The target is the flagellar biosynthesis protein FlgN from Marivita.

Target sequence: MADDDKLTRVLEVMDARVQLFRSNLASELRLKDELRAQQVAITRQEDTLIACLSERSVQQPATFKARELRLQKLVEDQLRLQPVLARAAIQRTHTQDQLSAALRQKLAIELGIERRDRDKARSSVYSAGDQLLFERNKRR

Starting nanobody, numbered sequentially along the chain: QVQLQESGGGLVQAGGSLRLSCAASGSNISDYRVGWYRQAPGKQREFVAISYKRVKLYAGSVKGRFTISRDNAKNTVYLQMNSLEPEDTAVYYCNVKDGGDRYWGQGTQVTVSA

Modelled complex:
Amino acid sequence: MADDDKLTRVLEVMDARVQLFRSNLASELRLKDELRAQQVAITRQEDTLIACLSERSVQQPATFKARELRLQKLVEDQLRLQPVLARAAIQRTHTQDQLSAALRQKLAIELGIERRDRDKARSSVYSAGDQLLFERNKRR
Amino acid sequence: QVQLQESGGGLVQAGGSLRLSCAASGSNISDYRVGWYRQAPGKQREFVAISYKRVKLYAGSVKGRFTISRDNAKNTVYLQMNSLEPEDTAVYYCNVKDGGDRYWGQGTQVTVSA
Repeated sequence: MADDDKLTRVLEVMDARVQLFRSNLASELRLKDELRAQQVAITRQEDTLIACLSERSVQQPATFKARELRLQKLVEDQLRLQPVLARAAIQRTHTQDQLSAALRQKLAIELGIERRDRDKARSSVYSAGDQLLFERNKRR
Repeated sequence: QVQLQESGGGLVQAGGSLRLSCAASGSNISDYRVGWYRQAPGKQREFVAISYKRVKLYAGSVKGRFTISRDNAKNTVYLQMNSLEPEDTAVYYCNVKDGGDRYWGQGTQVTVSA
């Protein structure tokens, strides 16, 4: 009885842990999408400016210089984004490992409960069988 | 998909010159944006030079001293570095970009002694 209560409580704790790690991972995946969108937006602006600078025929020197400076800033922004992307990826991997470990532990507990329930059902069958045999032997 | 191999780094005295090479394999990079970046100990990686189509862009600290070029027949990118200063000491990395994908080399060390 006390062991049965402990397994149920441990399963409840493991369910809570799994739920927490899934919630954390969902948030980290949203961050990944936001960072990817920033990366794409910067890349598109870089490509647009490069196309403008490449197709140049007659432009005022100040306009050309302004575009060159803007491109330089976008290149630098892209570089600053790279370590942020890397850190986010490391955090996602860490959370995935935590979730995988919690799921394995939960499965182990669930299999233990199934074994307990199977053993209990076997004991009930033997008790019913013993009673049936006892009733049969009364007649003589 | 694209593998990059930098070479040409080394030790040089201030005022000297080096030419870095970046040989690409796995894909033809003629239409890729190519560039050079550098990272000094304890500092963030910084932009040095970019080449794409007719556009060449240089960091202010190297403009007039460094020249990016490429040889499409050899699938290779170059960085000619002249009038080197101790502040140019860093690991130099080649980079190529194909749309959203970026590929980096492992880097080559450049050391400029006073």

All structures and outcomes here are computed, so each verdict comes from a predicted interface and none from an assay.

## Variant 1: positions 55, 97 and 102

The binder takes three swaps: valine 55 to aspartate in CDR2, and lysine 97 to tyrosine and arginine 102 to lysine in CDR3. Val55 rests against target Ile50, Leu53 and Ser54, while Lys97 and Arg102 form salt bridges with target Asp47 and Glu46, respectively.

By the model's reckoning, this variant binds about as well as the starting design, which remains the current lead. The pose shifts. Asp55 keeps only Ser54, Tyr97 lies against target Thr43, and Lys102 holds Glu46 while reaching target Gln78. Binder Arg33 picks up the bridge to Asp47, so gains may be offsetting losses.

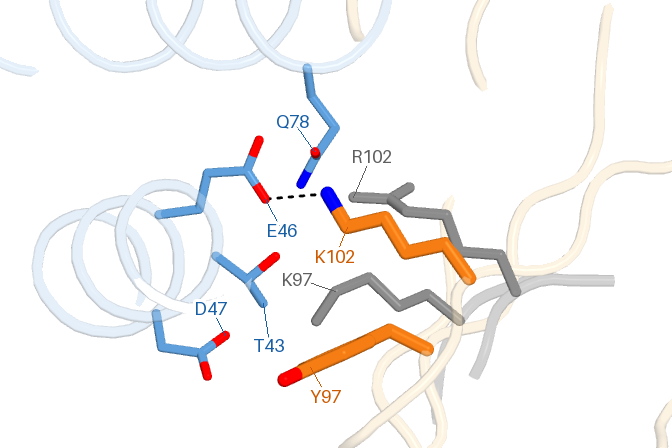
Arginine 102 to lysine and lysine 97 to tyrosine near target Thr43, Glu46, Asp47 and Gln78, with old side chains gray, new ones orange and target residues blue. Only one of the repeated predictions is pictured each time, with dashes for its possible hydrogen bonds; some don't hold up in repeat predictions, and the text doesn't count them.

## Variant 2: positions 54, 57 and 99

Here the swaps are arginine 54 to leucine and leucine 57 to histidine in CDR2, plus glycine 99 to threonine in CDR3. Leu57 sits against target Glu68, Leu71 and Gln72. Arg54 only grazes target Ser54 and Arg56, and Gly99 grazes Thr43.

Predicted affinity for the target is sharply reduced, and the model cannot place the binder reliably. Leu57 has the most contact to lose, making the more polar histidine a suspect, but the three swaps cannot be separated.

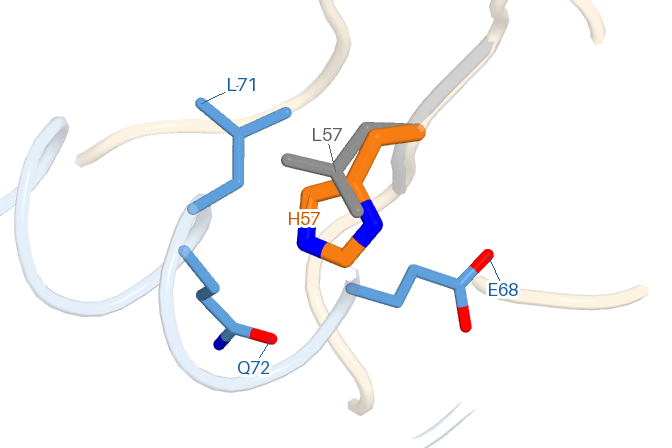
Leucine 57 to histidine, laid onto the earlier pose, with target Glu68, Leu71 and Gln72.

## Variant 3: positions 57, 97 and 102

This variant combines leucine 57 to alanine, lysine 97 to asparagine and arginine 102 to lysine. The old residues supply the contact around target Leu71 and salt bridges to target Asp47 and Glu46.

It is likely a far poorer binder than the current lead, and no dependable docking emerges. Alanine removes most of a hydrophobic side chain and asparagine removes a charge, so two separate parts of the interface may weaken together.

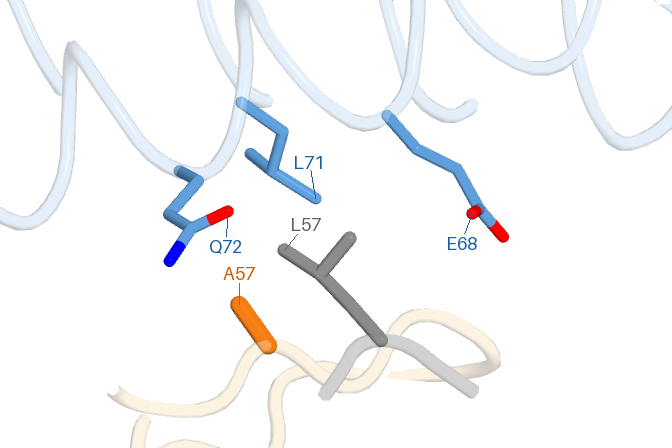
Leucine 57 to alanine, with target Glu68, Leu71 and Gln72.

## Variant 4: position 52

The swap is tyrosine 52 to tryptophan, at a CDR2 position that leans on target Ile50.

The variant is predicted to be a comparable hit to the current lead and is not kept. Trp52 leans on the same isoleucine. Either aromatic face can apparently cover it, and the larger ring finds no new partner.

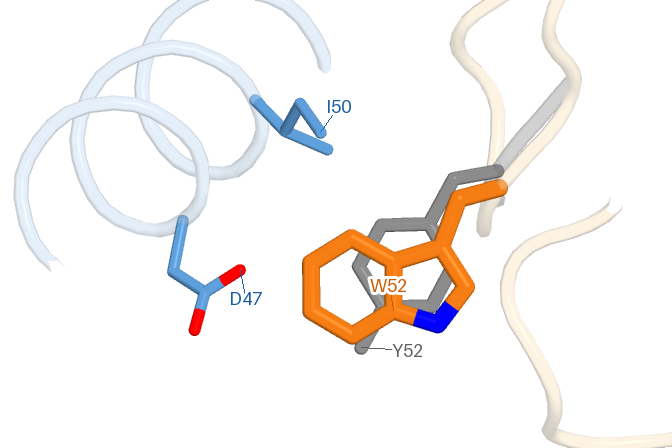
Tyrosine 52 to tryptophan, with target Asp47 and Ile50.

## Variant 5: position 58

Next comes tyrosine 58 to tryptophan, also in CDR2. The tyrosine makes only glancing contact with target Gln72.

With tryptophan present, modelled binding appears diminished, and the binder's placement becomes uncertain. So light a contact does not explain the loss. Possibly the bulkier ring disturbs the binder's own structure beside Leu57.

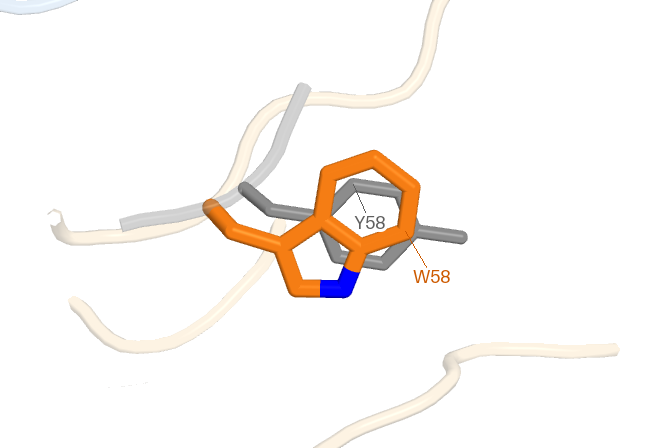
Tyrosine 58 to tryptophan, with no target residue near enough to draw.

## Variant 6: position 50

The binder's isoleucine 50 goes to lysine. This CDR2 residue lies against target Val75.

Once lysine is in the sequence, affinity is expected to be lower, and the model settles on no trustworthy arrangement. A likely reason is that a charged group must shed water to sit by a valine, which offers nothing in return.

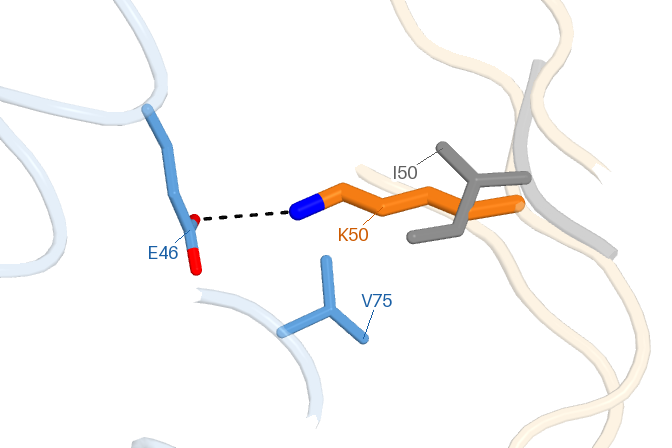
Binder isoleucine 50 to lysine, with target Glu46 and Val75.

## Variant 7: positions 32, 97 and 100

The swaps are tyrosine 32 to leucine in CDR1, with lysine 97 to arginine and glycine 100 to alanine in CDR3. Lys97 pairs with target Asp47; the other two have no consistent contact with the target.

The model rates this a stronger binder, and it becomes the current lead, carrying all three swaps forward. Arg97 now pairs with target Glu46, while Leu32 and Ala100 still lack a steady partner. Arginine's broad charged tip may suit this acidic patch, and alanine may stiffen the loop, but no single swap can be credited.

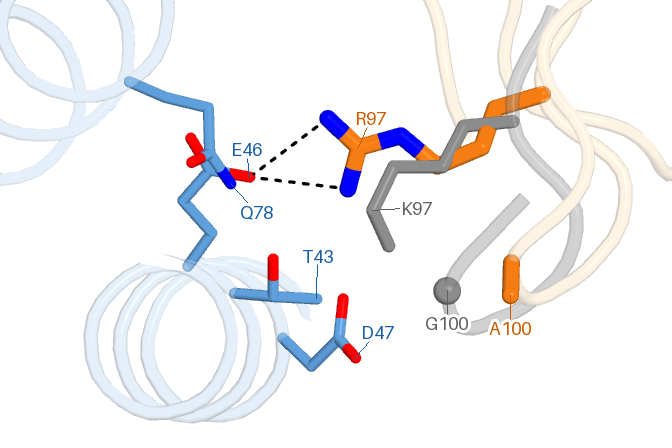
Lysine 97 to arginine and glycine 100 to alanine, with target Thr43, Glu46, Asp47 and Gln78.

## Variant 8: position 53

The swap is lysine 53 to arginine in CDR2, where the lysine lies against target Ser54.

Computed affinity is essentially unchanged, so the lysine stays. Arg53 only brushes target Ala51 and Ser54. Neither side chain forms a salt bridge here, which may be why the kind of positive group matters little.

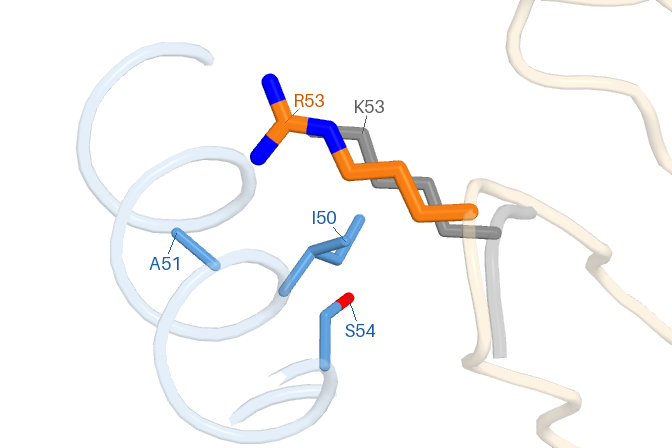
Lysine 53 to arginine, with target Ile50, Ala51 and Ser54.

## Variant 9: position 102

This variant changes arginine 102 to tyrosine. In the current lead, this arginine no longer bridges to target Glu46 and merely skims Thr43, Gln78 and Gln82.

The result is likely a better binder, and it takes over as the current lead. Tyr102 settles against Gln78 and Gln82, whose amide side chains can lie well along a flat ring. Elsewhere, binder Arg97 adds a bridge to target Asp47, the backbone of Ala100 hydrogen-bonds to target Gln39, and framework Arg45 meets target Leu79. Binder Ile50 leaves target Val75, so that contact seems dispensable. The ring probably helps seat CDR3 as a whole.

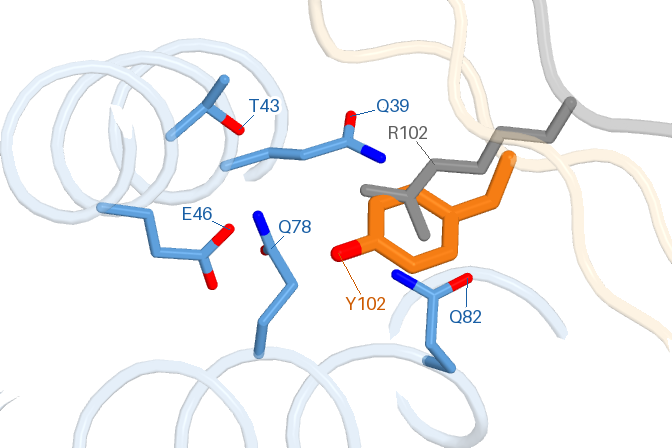
Arginine 102 to tyrosine, with target Gln39, Thr43, Glu46, Gln78 and Gln82.

## Variant 10: position 52

Tyrosine 52 to phenylalanine removes the hydroxyl from the ring that covers target Ile50.

In the prediction, this is a hit on par with the current lead, which keeps its tyrosine. Phe52 still covers Ile50, although binder Lys63 loses its salt bridge to target Glu68. Together with the tryptophan variant, this suggests that the ring does the work and the hydroxyl is optional.

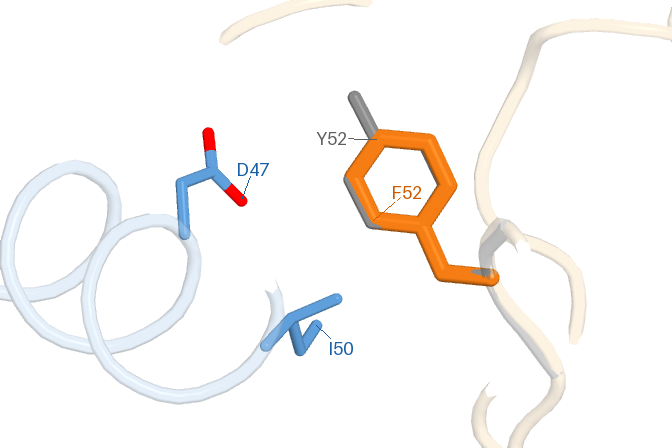
Tyrosine 52 to phenylalanine, with target Asp47 and Ile50.

## Variant 11: position 99

The swap is glycine 99 to lysine, at a CDR3 position just within reach of target Thr43.

Predicted binding appears unaffected, and the swap is not carried forward. Lys99 also only skims Thr43, while neighboring Ala100 stops resting against target Gln39. The long side chain probably points into solvent, where its charge contributes little.

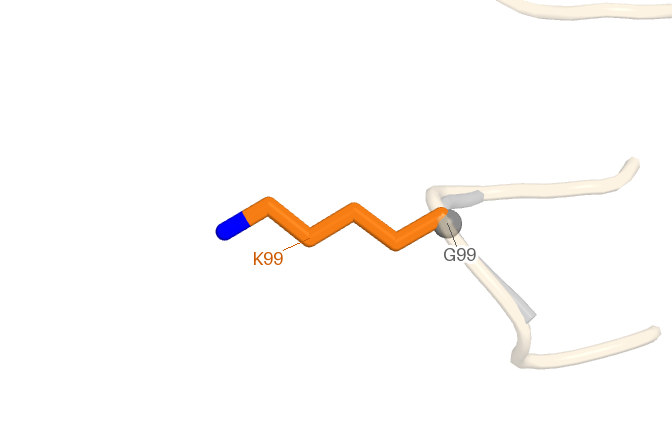
Glycine 99 to lysine, with no target residue close enough to show.

## Variant 12: position 98

Aspartate 98 to isoleucine replaces a CDR3 residue that has no regular contact with the target.

With this swap, affinity is expected to be higher, and the variant becomes the current lead. Ile98 has no steady partner either, but binder Asp101 gains a hydrogen bond to target Gln39, and Lys53 comes to rest on target Ile50. The effect seems indirect. A branched side chain may favor a useful loop shape, or removing a negative charge may ease the approach to target Glu46 and Asp47.

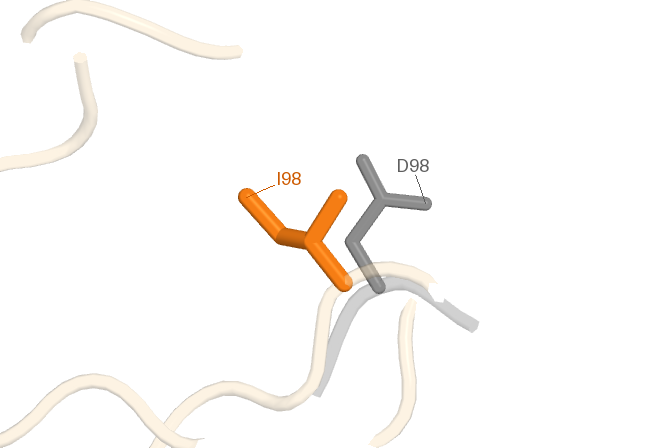
Aspartate 98 to isoleucine, with no target residue within drawing range.

## Variant 13: position 55

The swap is valine 55 to lysine. The valine nestles among target Ile50, Leu53 and Ser54.

By the model's estimate, this is a weaker binder than the current lead. Lys55 retains only a faint touch on Ser54, and the pose moves: framework Phe47 leaves target Gln72 and Val75, and Tyr37 slides from target Leu79 to Val75. New contacts from binder Gln44 and Arg45 evidently do not compensate. A long, charged side chain seems ill suited to this largely hydrophobic spot.

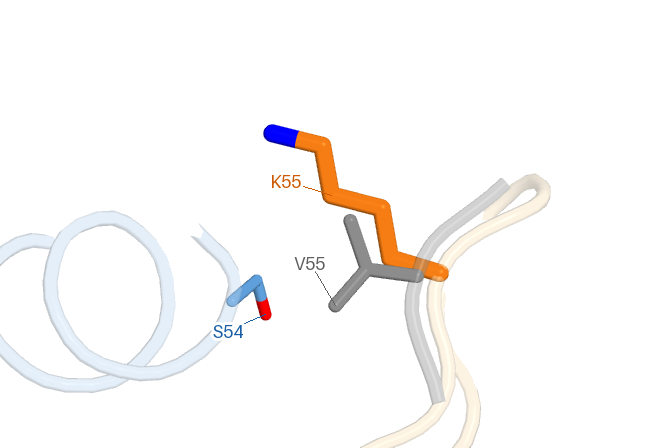
Valine 55 to lysine, with the old binder laid onto the new pose, beside target Ser54.

## Variant 14: position 57

Leucine 57 to proline alters the CDR2 residue that spans target Glu68, Leu71 and Gln72.

Modelled affinity is reduced, and the leucine stays. Pro57 reaches only Leu71, and binder Lys53 loses target Ile50, although the binder's own Ile50 regains target Val75. Proline is shorter and constrains the backbone, and either could matter. The histidine and alanine variants carried other swaps, but all three results fit a need for leucine's nonpolar reach.

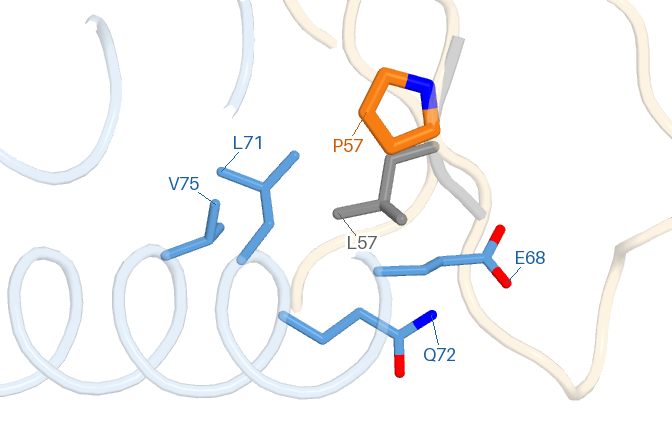
Leucine 57 to proline, with target Glu68, Leu71, Gln72 and Val75.

## Variant 15: position 54

The swap is arginine 54 to lysine. The binder's arginine sits close to another positive charge, Arg56 in a target loop.

The variant is likely level with the current lead and is not adopted. Lys54 lightly touches target Ser54 and Arg56. Because the swap preserves the charge, it says little about whether repulsion here is costly.

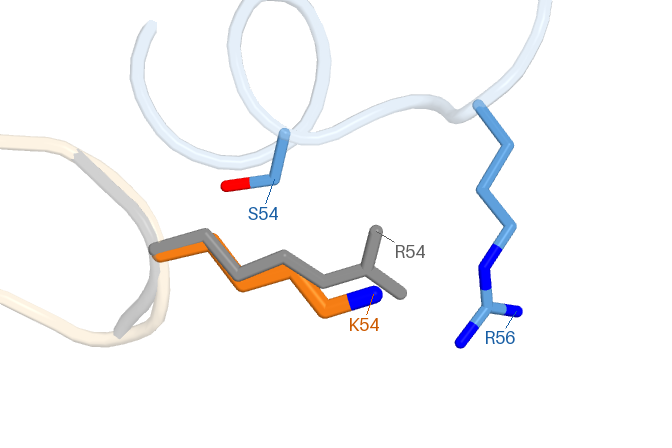
Arginine 54 to lysine, with target Ser54 and Arg56.

## Variant 16: position 55

Valine 55 to asparagine puts a polar residue of similar size where valine meets target Ile50, Leu53 and Ser54.

This is predicted to be a weaker hit than the current lead. Asn55 holds only Ser54, and the binder shifts, with Tyr52 leaving target Ile50 and Phe47 leaving target Val75. Aspartate, lysine and asparagine at position 55 all lose Ile50 and Leu53 and come with an altered pose, suggesting that valine's hydrophobic surface fixes the binder's position. The aspartate variant held level, perhaps because its other swaps compensated.

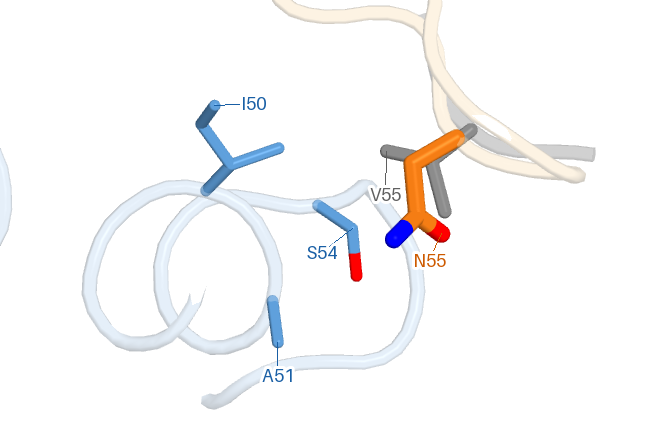
Valine 55 to asparagine, with the old binder laid onto the new pose, beside target Ile50, Ala51 and Ser54.

## What the predictions favor

The best design overall is variant 12, which carries Leu32, Arg97, Ile98, Ala100 and Tyr102. It is predicted to bind far better than the starting design, with a confidently modelled interface.

Final sequence: QVQLQESGGGLVQAGGSLRLSCAASGSNISDLRVGWYRQAPGKQREFVAISYKRVKLYAGSVKGRFTISRDNAKNTVYLQMNSLEPEDTAVYYCNVRIGADYYWGQGTQVTVSA

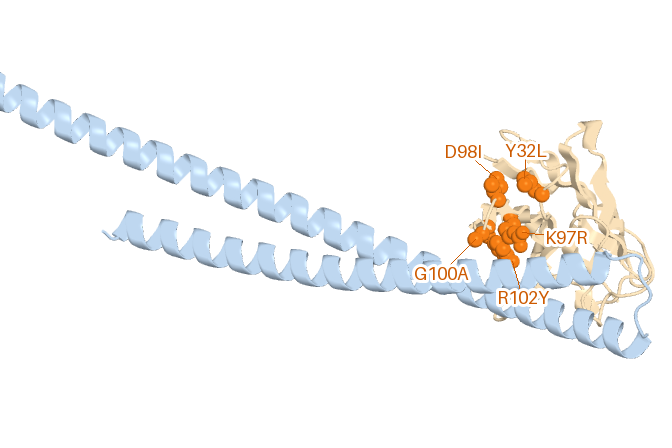
The whole final complex, with the target pale blue, the binder pale orange and side chains that differ from the start as orange spheres.

On this mostly helical site, the predictions favor nonpolar side chains in CDR2: valine at 55 against target Ile50 and Leu53, leucine at 57 against target Leu71, and an aromatic ring at 52, where tyrosine, phenylalanine and tryptophan do about equally well. The framework extends the contact, with Phe47 on target Gln72 and Val75, and Tyr37, Arg45 and Trp104 on target Leu79, though these positions are untested.

Target Glu46 and Asp47 are met by positive charge from binder Arg33 and Arg97. In the rest of CDR3, the model prefers tyrosine to arginine at 102, against target Gln78 and Gln82, and isoleucine to aspartate at 98. Binder Ala100 fits against target Gln39, Val40 and Thr43, while Asp101 pairs with target Arg36.

The swaps tried singly at binder positions 53, 54 and 99 make little predicted difference. The predictions argue against polar or charged residues at 55, lysine at 50, tryptophan at 58, and proline at 57, with histidine and alanine there also suspect.